Fitting a nanobody to a helical face of HigA

The site on HigA, the killer suppression protein of Alteromonas mediterranea, posed a problem of mixed chemistry. Its helices offered small residues that leave room for a side chain to lie close, and a hydrophobic patch ran onto a neighbouring strand, but arginine, lysine and uncharged polar groups were scattered among them. A binder had to cover the greasy parts without burying polar atoms unpartnered. All structures here were computed, and whether an edit strengthened, weakened or preserved binding was also judged by computation rather than measurement.

Target sequence: MNIQFISSELRELCNSKVNLENRFDTKTASILGRRLTQLAAAESLNEFSPEGSAPMKCSCDRNYSNLFKVPVGRDLNLTFTCDLTLASNDPNDWEKITSIKIEKIGSAKA

Starting nanobody: QVQLVESGGGSVQAGGSLRLSCAASGNIRSIKAMGWFRQGPGKEREGVASINLDFDFPYYTDSVKGRFTISQDNAKNTIYLQMNSLKPEDTAMYFCAGNKDALKAGLTPSDYDYWGRGTQVTVSS

In silico complex, binder last:
């Protein structure tokens, strides 16, 4: 998929193993690198739906149907959005989502 | 400036194995991801495998999963493609490619900045 970032600072962080390891720990940085590689390589978000082929599963926010997250270990989520015109709570519609924007890496407790 | 040179191509019987190599030289610090692509006769160039060099994390097209393995040797600035259980449909010109942005490191040829000249792989039945 096409991967955008909410800020150039977040993009530079995510594109640097050293910076990720400094911001988090080595294990967390490795999981983040894997998550970002999987998202970049997939053709659409459909691969990560509950019925999708990938082991990594994406969930949609209960309140915002263009807002998604994937787990990064036990304590963090990688949070991202799609275009509002493609927003859907129905995983069957995620085949249309081919571009996303990374919003944050934050606590999984919400 | 980056140069990519593939080697290890050749002819093999179906079920056989080959190992391709791609040596990078020049401004190699700019490369964040590398990949293998192939083009069969009369077909479009397609992605086979890619690797995030920083995290050593590979990605494969479905038709080669379990048969092909991409790897890297940082000391030699080289990536490899170990191809096992080869089939006639694997016959193609194989190209090494490099990308300055690991976050575009998929199997889409247009996302890659640097390309080798290719090495021929021929699998006979």
């Amino acid at each position: 998929m096409n991967i955008q970032f909410i800020s150039s600072e977040l993009r530079e962080l995510c594109n640097s193993k050293v910076n990720l390891e400094n911001r988090f720990d080595t294990k967390t940085a490795s999981i983040l690198g894997r998550r970002l590689t999987q998202l970049a390589a997939a053709e659409s978000l459909n691969e990560f739906s509950p019925e999708g082929s990938a082991p990594m599963k994406c969930s949609c926010d209960r309140n915002y149907s263009n807002l998604f997250k994937v787990p990064v270990g036990r304590d963090l989520n990688l949070t991202f959005t799609c275009d509002l015109t493609l927003a859907s709570n129905d995983p069957n519609d995620w085949e249309k989502i081919t571009s996303i924007k990374i919003e944050k890496i934050g606590s999984a407790k919400a | 400036q980056v140069q990519l040179v593939e080697s290890g191509g050749g002819s093999v019987q179906a079920g056989g194995s080959l190992r391709l190599s791609c040596a990078a030289s020049g401004n190699i610090r700019s490369i964040k991801a590398m990949g293998w692509f192939r083009q069969g006769p009369g077909k479009e160039r397609e992605g086979v495998a890619s690797i995030n060099l920083d995290f050593d994390f590979p990605y494969y097209t479905d038709s080669v999963k379990g048969r092909f393995t991409i790897s890297q040797d940082n000391a030699k600035n080289t990536i490899y493609l170990q191809m096992n259980s080869l089939k006639p449909e694997d016959t193609a010109m194989y190209f090494c490619a490099g990308n300055k942005d690991a976050l575009k490191a998929g199997l889409t040829p247009s996302d890659y900045d640097y390309w080798g000249r290719g090495t021929q792989v021929t699998v006979s039945s």

Residues are numbered sequentially along each chain, without an antibody scheme. In the nanobody's CDR2, N52 hydrogen-bonded to target T37, and D54 lay against target K17, bonding to it through backbone. Binder F55 covered target K17, L20, A29, S30 and G33, binder F57 lay across target R34, T37 and Q38, and binder Y59 met target A41. In CDR3, D101 hydrogen-bonded to target N15, and L103 nestled against target F5, N15 and L36. Edits always refer to the nanobody, and each mutant was compared with its parent, the best design up to that point.

With N52Q+F55T+L103F, the target was predicted to be held more weakly. The edits lengthened the amide that bonded to target T37, shrank the ring over target G33, and enlarged the leucine beside target F5. The mutant could not be placed reliably, so its new contacts were unknown and no single edit could be blamed.

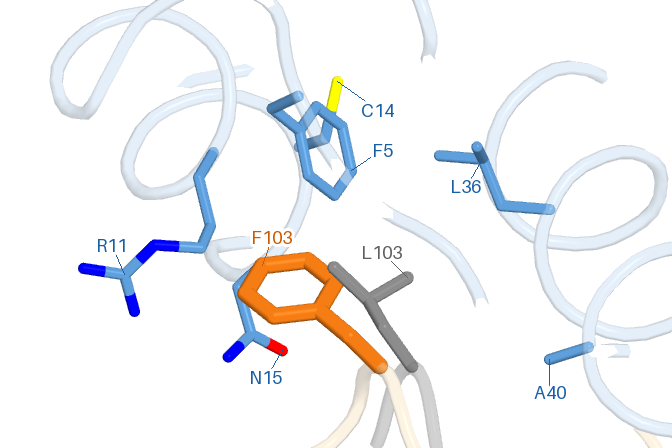
L103F laid onto the parent's pose near target F5, N15 and L36, with the old side chain gray, the new one orange and target residues blue. These views use one predicted model apiece and draw its polar contacts as dashes; some don't hold up in repeat predictions, and the text doesn't count them.

Binding was evaluated for N52P+F55Q+A105S, which hurt it in the model. Proline could not donate the hydrogen bond to target T37, glutamine put a polar group where the ring had been, and serine added a hydroxyl to a CDR3 residue that had only grazed target A41. The first two looked costly on chemical grounds, but there was no dependable pose to check.

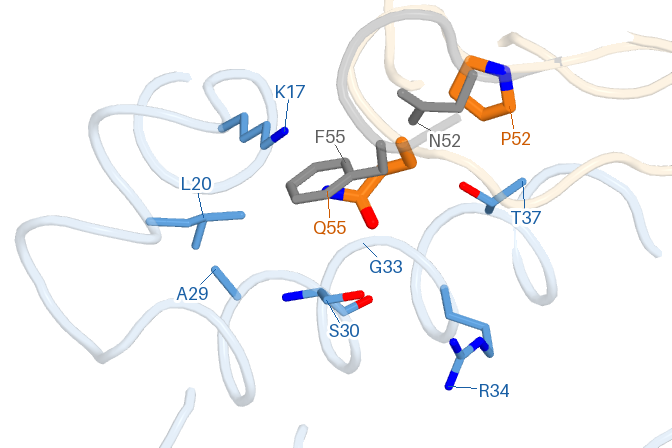
F55Q and N52P laid onto the parent's pose near target K17, G33 and T37.

For F57Q+L103G, predicted binding went down. This pair removed the ring lying along target R34 and the whole side chain that met target F5 and L36. The complex became uncertain, plausibly because both loops gave up hydrophobic surface at once.

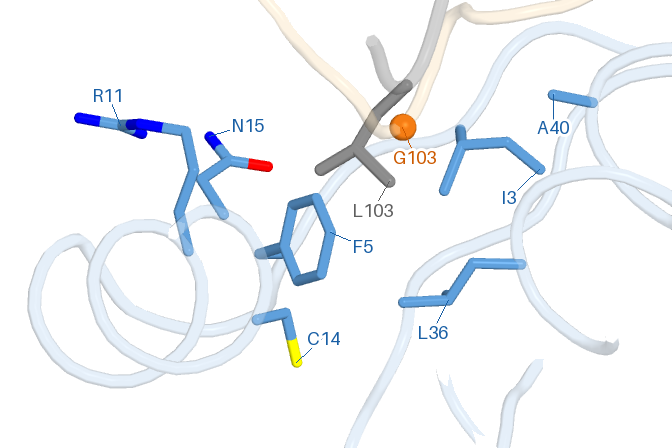
L103G beside target F5, N15 and L36.

Given F55E+D101Q, the model expected diminished binding and settled on no clear arrangement. Glutamate might have seemed a partner for target K17, but it also put a charge where the phenyl ring had covered target L20 and A29. Glutamine meanwhile took the charge from the residue bonding to target N15. Either could have done the damage.

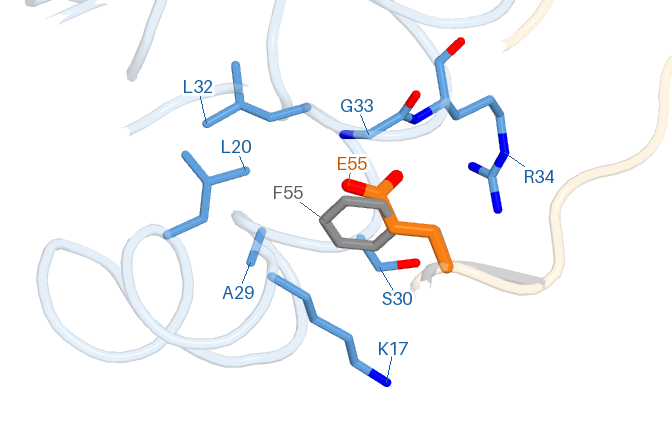
F55E laid onto the parent's pose near target K17, L20 and A29.

In the model, F55W+A105T appeared to leave the nanobody better at binding. Tryptophan covered the same target residues as phenylalanine had, and its broader ring probably suited the flat stretch around target A29, S30 and G33. Threonine turned a glancing contact with target A41 into a hydrogen bond to the backbone of target T37. The credit could not be divided, and both edits passed into the new parent.

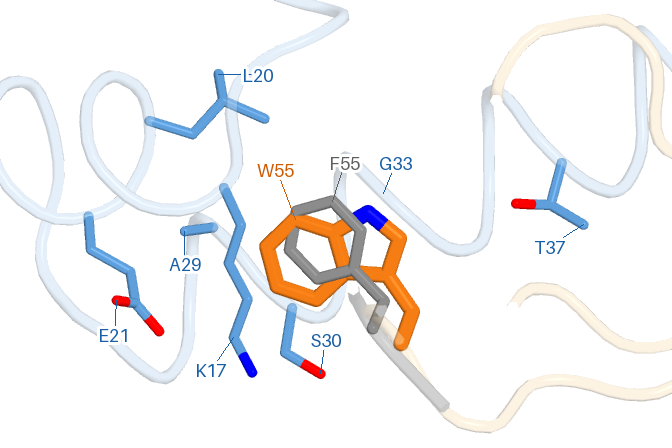
F55W against target K17, L20, A29, S30 and G33.

Once G106E was made, the nanobody was predicted to grip far more loosely than the parent. This CDR3 glycine had only brushed target A40 and A41. Glutamate brought bulk and charge and restricted the backbone, but with no credible pose the contacts could not explain the loss.

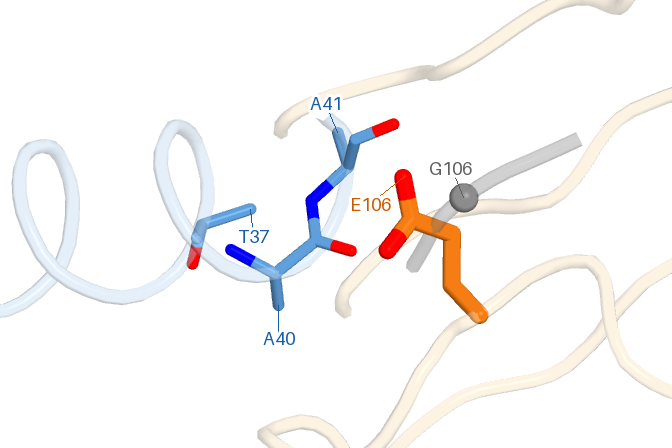
G106E near target T37, A40 and A41.

With F57M, the target was expected to be held more tightly. Methionine kept the ring's contacts with target R34, T37 and Q38, and its flexible chain may have followed that uneven surface more closely. The gain came even though binder D54 lost its backbone hydrogen bond to target K17 and binder Y59 lost a hydrogen bond it had been making to target E47. This mutant became the parent.

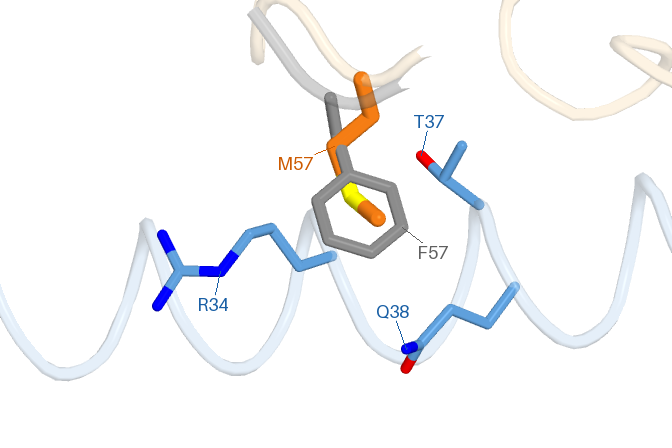
F57M against target R34, T37 and Q38.

G106E was then evaluated on the M57 parent, where it neither helped nor hurt predicted binding appreciably. Glutamate now rested against target A41, while binder W55 gained a backbone hydrogen bond to target R34 and binder Y59 reached target T37. The earlier penalty therefore seemed to depend on context rather than on any simple lack of room. The added contacts brought no clear advantage, and the parent stayed.

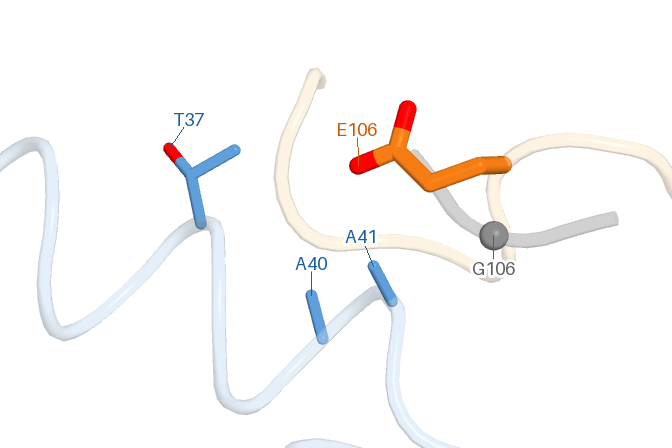
G106E on the M57 parent, near target T37, A40 and A41.

For D54Q+M57F+L103Y, computed binding went down. Glutamine hydrogen-bonded to the backbone of target N15 and K17, and tyrosine extended the leucine's reach to target I3 and C14, bonding to the backbone of the latter. The restored phenylalanine touched target G33 instead of Q38, and binder N52 lost its close fit against target T37. Undoing the favourable methionine edit may account for part of the loss, which the new bonds did not offset.

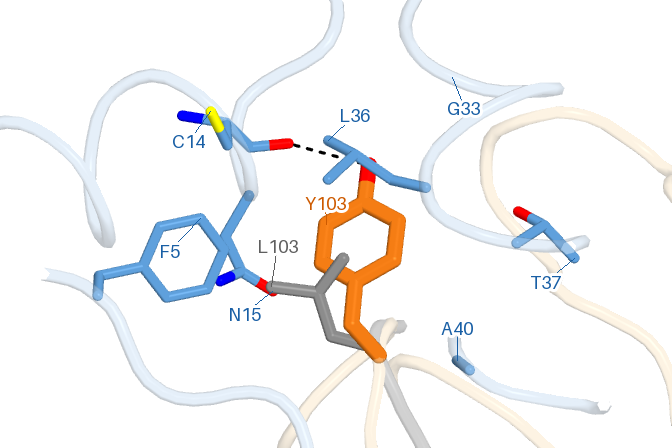
L103Y among target F5, C14, N15 and L36.

Given W55F+L103F, the model expected diminished binding. The smaller ring at 55 let go of target A29, while the larger side chain at 103 added target I3 and C14. Binder K32 gained a hydrogen bond to the backbone of target N15, and binder D54 recovered its backbone bond to target K17. Again, extra contacts did not mean a better design, though the lost tryptophan could have mattered as much as the ring at 103.

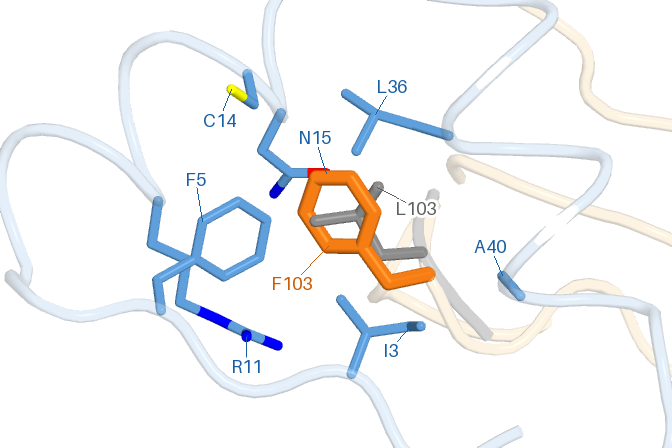
L103F beside target I3, F5, C14, N15 and L36.

In the model, D54T+T105S appeared to leave the nanobody far worse at binding. The aspartate beside target K17 became a neutral, branched residue. Binder T105, which in this parent only skimmed target T37, A40 and A41, lost a methyl group. No trustworthy pose emerged, and these modest contacts did not explain so large a fall.

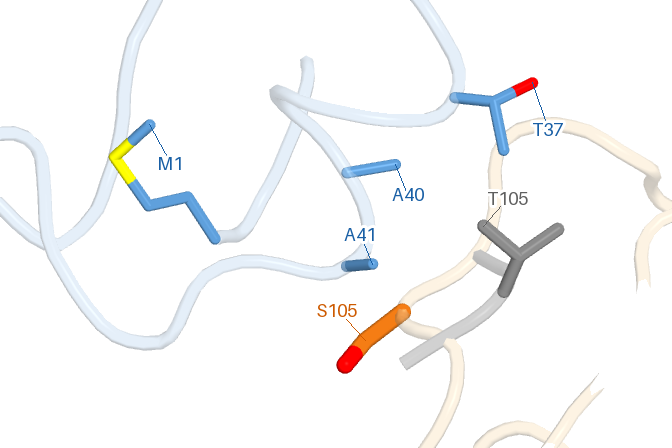
T105S near target T37, A40 and A41.

Once N52R+D54H+L103I was made, the predicted grip was far looser than the parent's, and the docking was unresolved. Arginine was much longer than the asparagine fitted against target T37, and it added positive charge near a face already carrying target K17 and R34. Histidine removed an acid beside that lysine, and isoleucine moved the branch point next to target F5 and L36. Their effects could not be separated.

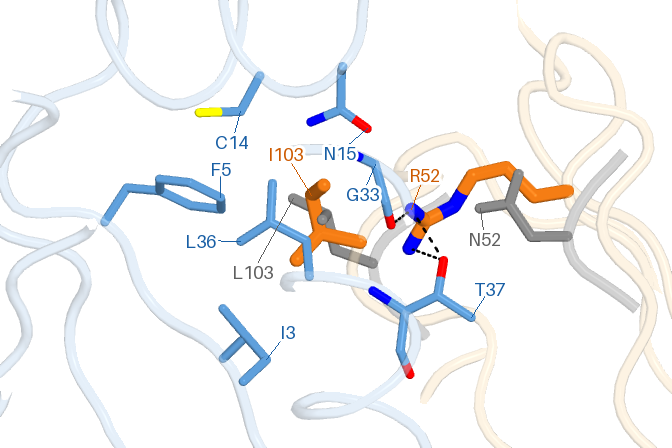
L103I and N52R near target F5, N15, L36 and T37.

With A33K+D54N+G106E, the target was predicted to be held far more tightly. Asparagine stayed against target K17 and added a hydrogen bond to the backbone of target N15, plausibly because an amide can donate where a carboxylate cannot. Glutamate again met target A41, and the backbone bond between binder W55 and target R34 reappeared. Binder N52 fitted less closely against target T37, and binder M57 left target Q38.

Position 33, in CDR1, made no steady contact with the target as either alanine or lysine, so any contribution was probably indirect. Since G106E alone had been about neutral on this parent, the gain seemed to need one or both of the other edits. All three were carried forward.

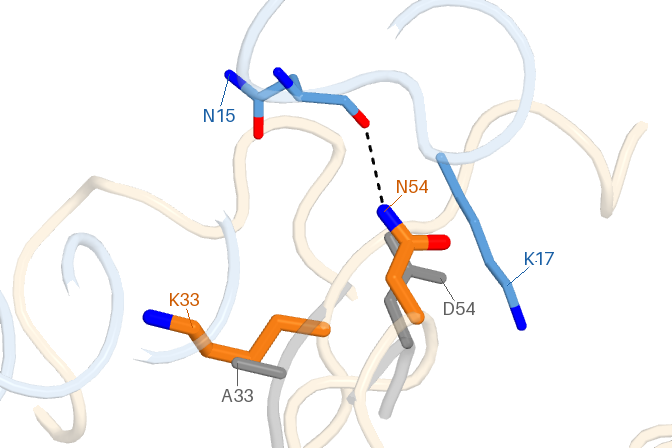
D54N and A33K, with target N15 and K17.

Binding was evaluated for N52H+D101V, which hurt it badly in the model. In the new parent, D101 lay against target R11 and formed a salt bridge with it, besides bonding to target N15. Valine could make neither polar interaction, and histidine put a ring in place of the amide serving target T37. The mutant found no convincing position on the target.

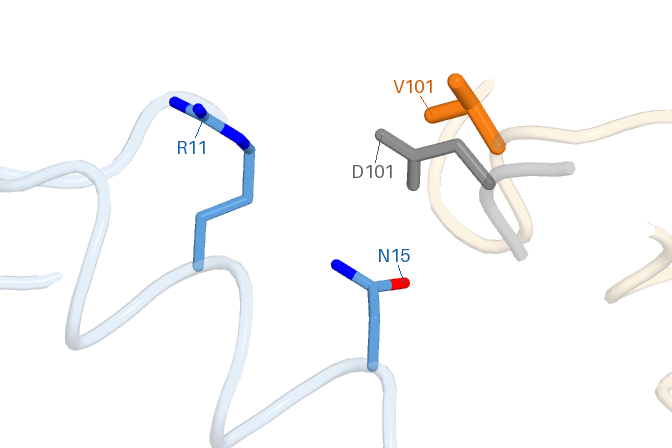
D101V beside target R11 and N15.

For M57G, predicted binding dropped sharply and the pose became uncertain. Glycine removed the side chain lying against target R34 and T37 and probably loosened CDR2 as well. Since phenylalanine had been workable here and methionine better, the position appeared to need a substantial nonpolar side chain.

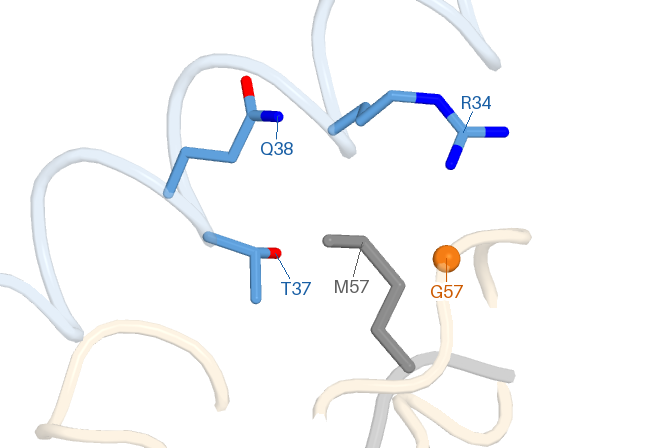
M57G near target R34, T37 and Q38.

Given D101N, the model expected greatly diminished binding and gave no reliable complex. Asparagine is nearly the same size as aspartate and could in principle still bond to target N15, but it cannot form a salt bridge with target R11. This single edit was the clearest sign that the charge mattered. The same substitution had been part of a large gain at 54, where a backbone partner was within reach.

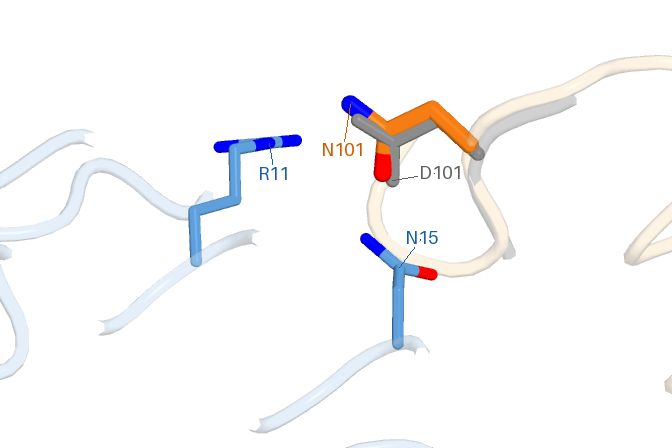
D101N laid onto the parent's pose beside target R11 and N15.

In the model, Y59W+D101R appeared to leave the nanobody far worse at binding. Arginine replaced the salt bridge with a positive charge facing target R11, while tryptophan enlarged the ring on target A41. The pose was too uncertain to read. Because merely neutralising 101 had been so costly, the reversal probably sufficed, and little could be inferred about 59.

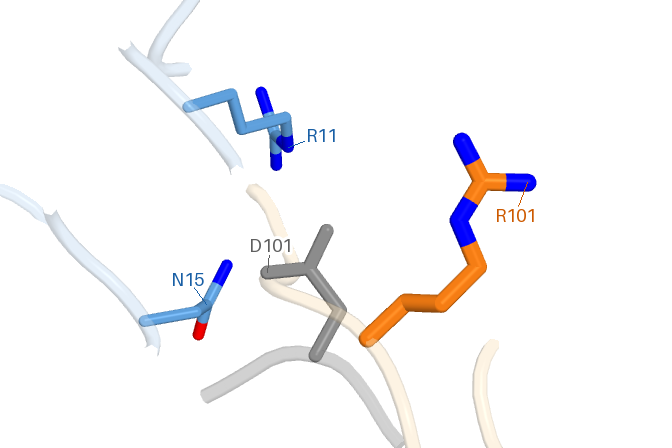
D101R laid onto the parent's pose beside target R11 and N15.

Once N52S was made, the nanobody was expected to grip far more loosely than the parent. The hydrogen bond to target T37 disappeared, leaving only a faint touch. Serine was presumably too short to span the gap. The longer, bulkier and proline replacements had also fared poorly, though always alongside other edits.

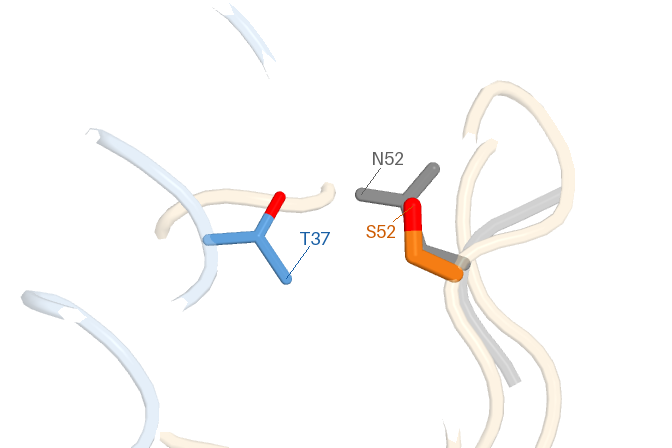
N52S beside target T37.

The best design overall carried A33K+D54N+F55W+F57M+A105T+G106E. It was predicted to bind far better than the starting nanobody, and its interface was modelled with confidence.

Final nanobody: QVQLVESGGGSVQAGGSLRLSCAASGNIRSIKKMGWFRQGPGKEREGVASINLNWDMPYYTDSVKGRFTISQDNAKNTIYLQMNSLKPEDTAMYFCAGNKDALKTELTPSDYDYWGRGTQVTVSS

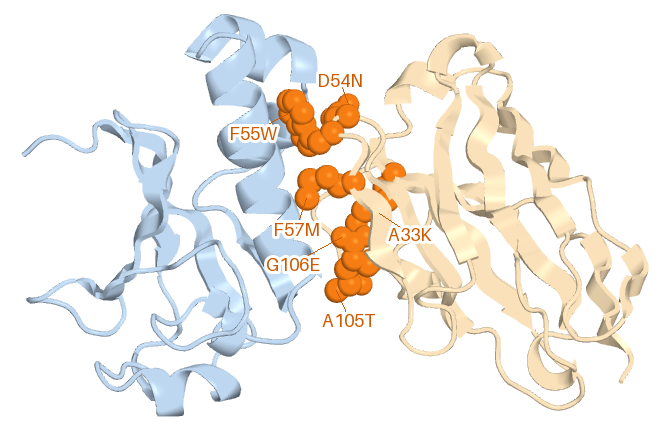
The whole final complex, with the target pale blue, the binder pale orange and the side chains that differ from the start as orange spheres.

For this face of HigA, the predictions favoured precise polar anchors around nonpolar cover. The best-supported anchors were binder D101, an acid for target R11 and N15, and binder N52, an amide of the right length for target T37. The backbone of binder A102 also bonded to target N15. The cover came from a broad aromatic at 55 over target K17, A29, S30, G33 and R34, a flexible hydrophobic chain at 57 along target R34 and T37, and leucine at 103 against target F5, C14, N15 and L36. Binder Y59 and E106 lay against target A41. Asparagine at 54 offered a donor to the backbone of target N15, but its benefit, like those of binder K33, W55 and T105, was seen only in combination.

The predictions argued against neutralising or reversing the charge at 101, shortening 52, or stripping the side chain from 57. Less firmly, since other edits came with them, they disfavoured small or polar residues at 55 and departures from leucine at 103, even aromatic ones that touched more of the target.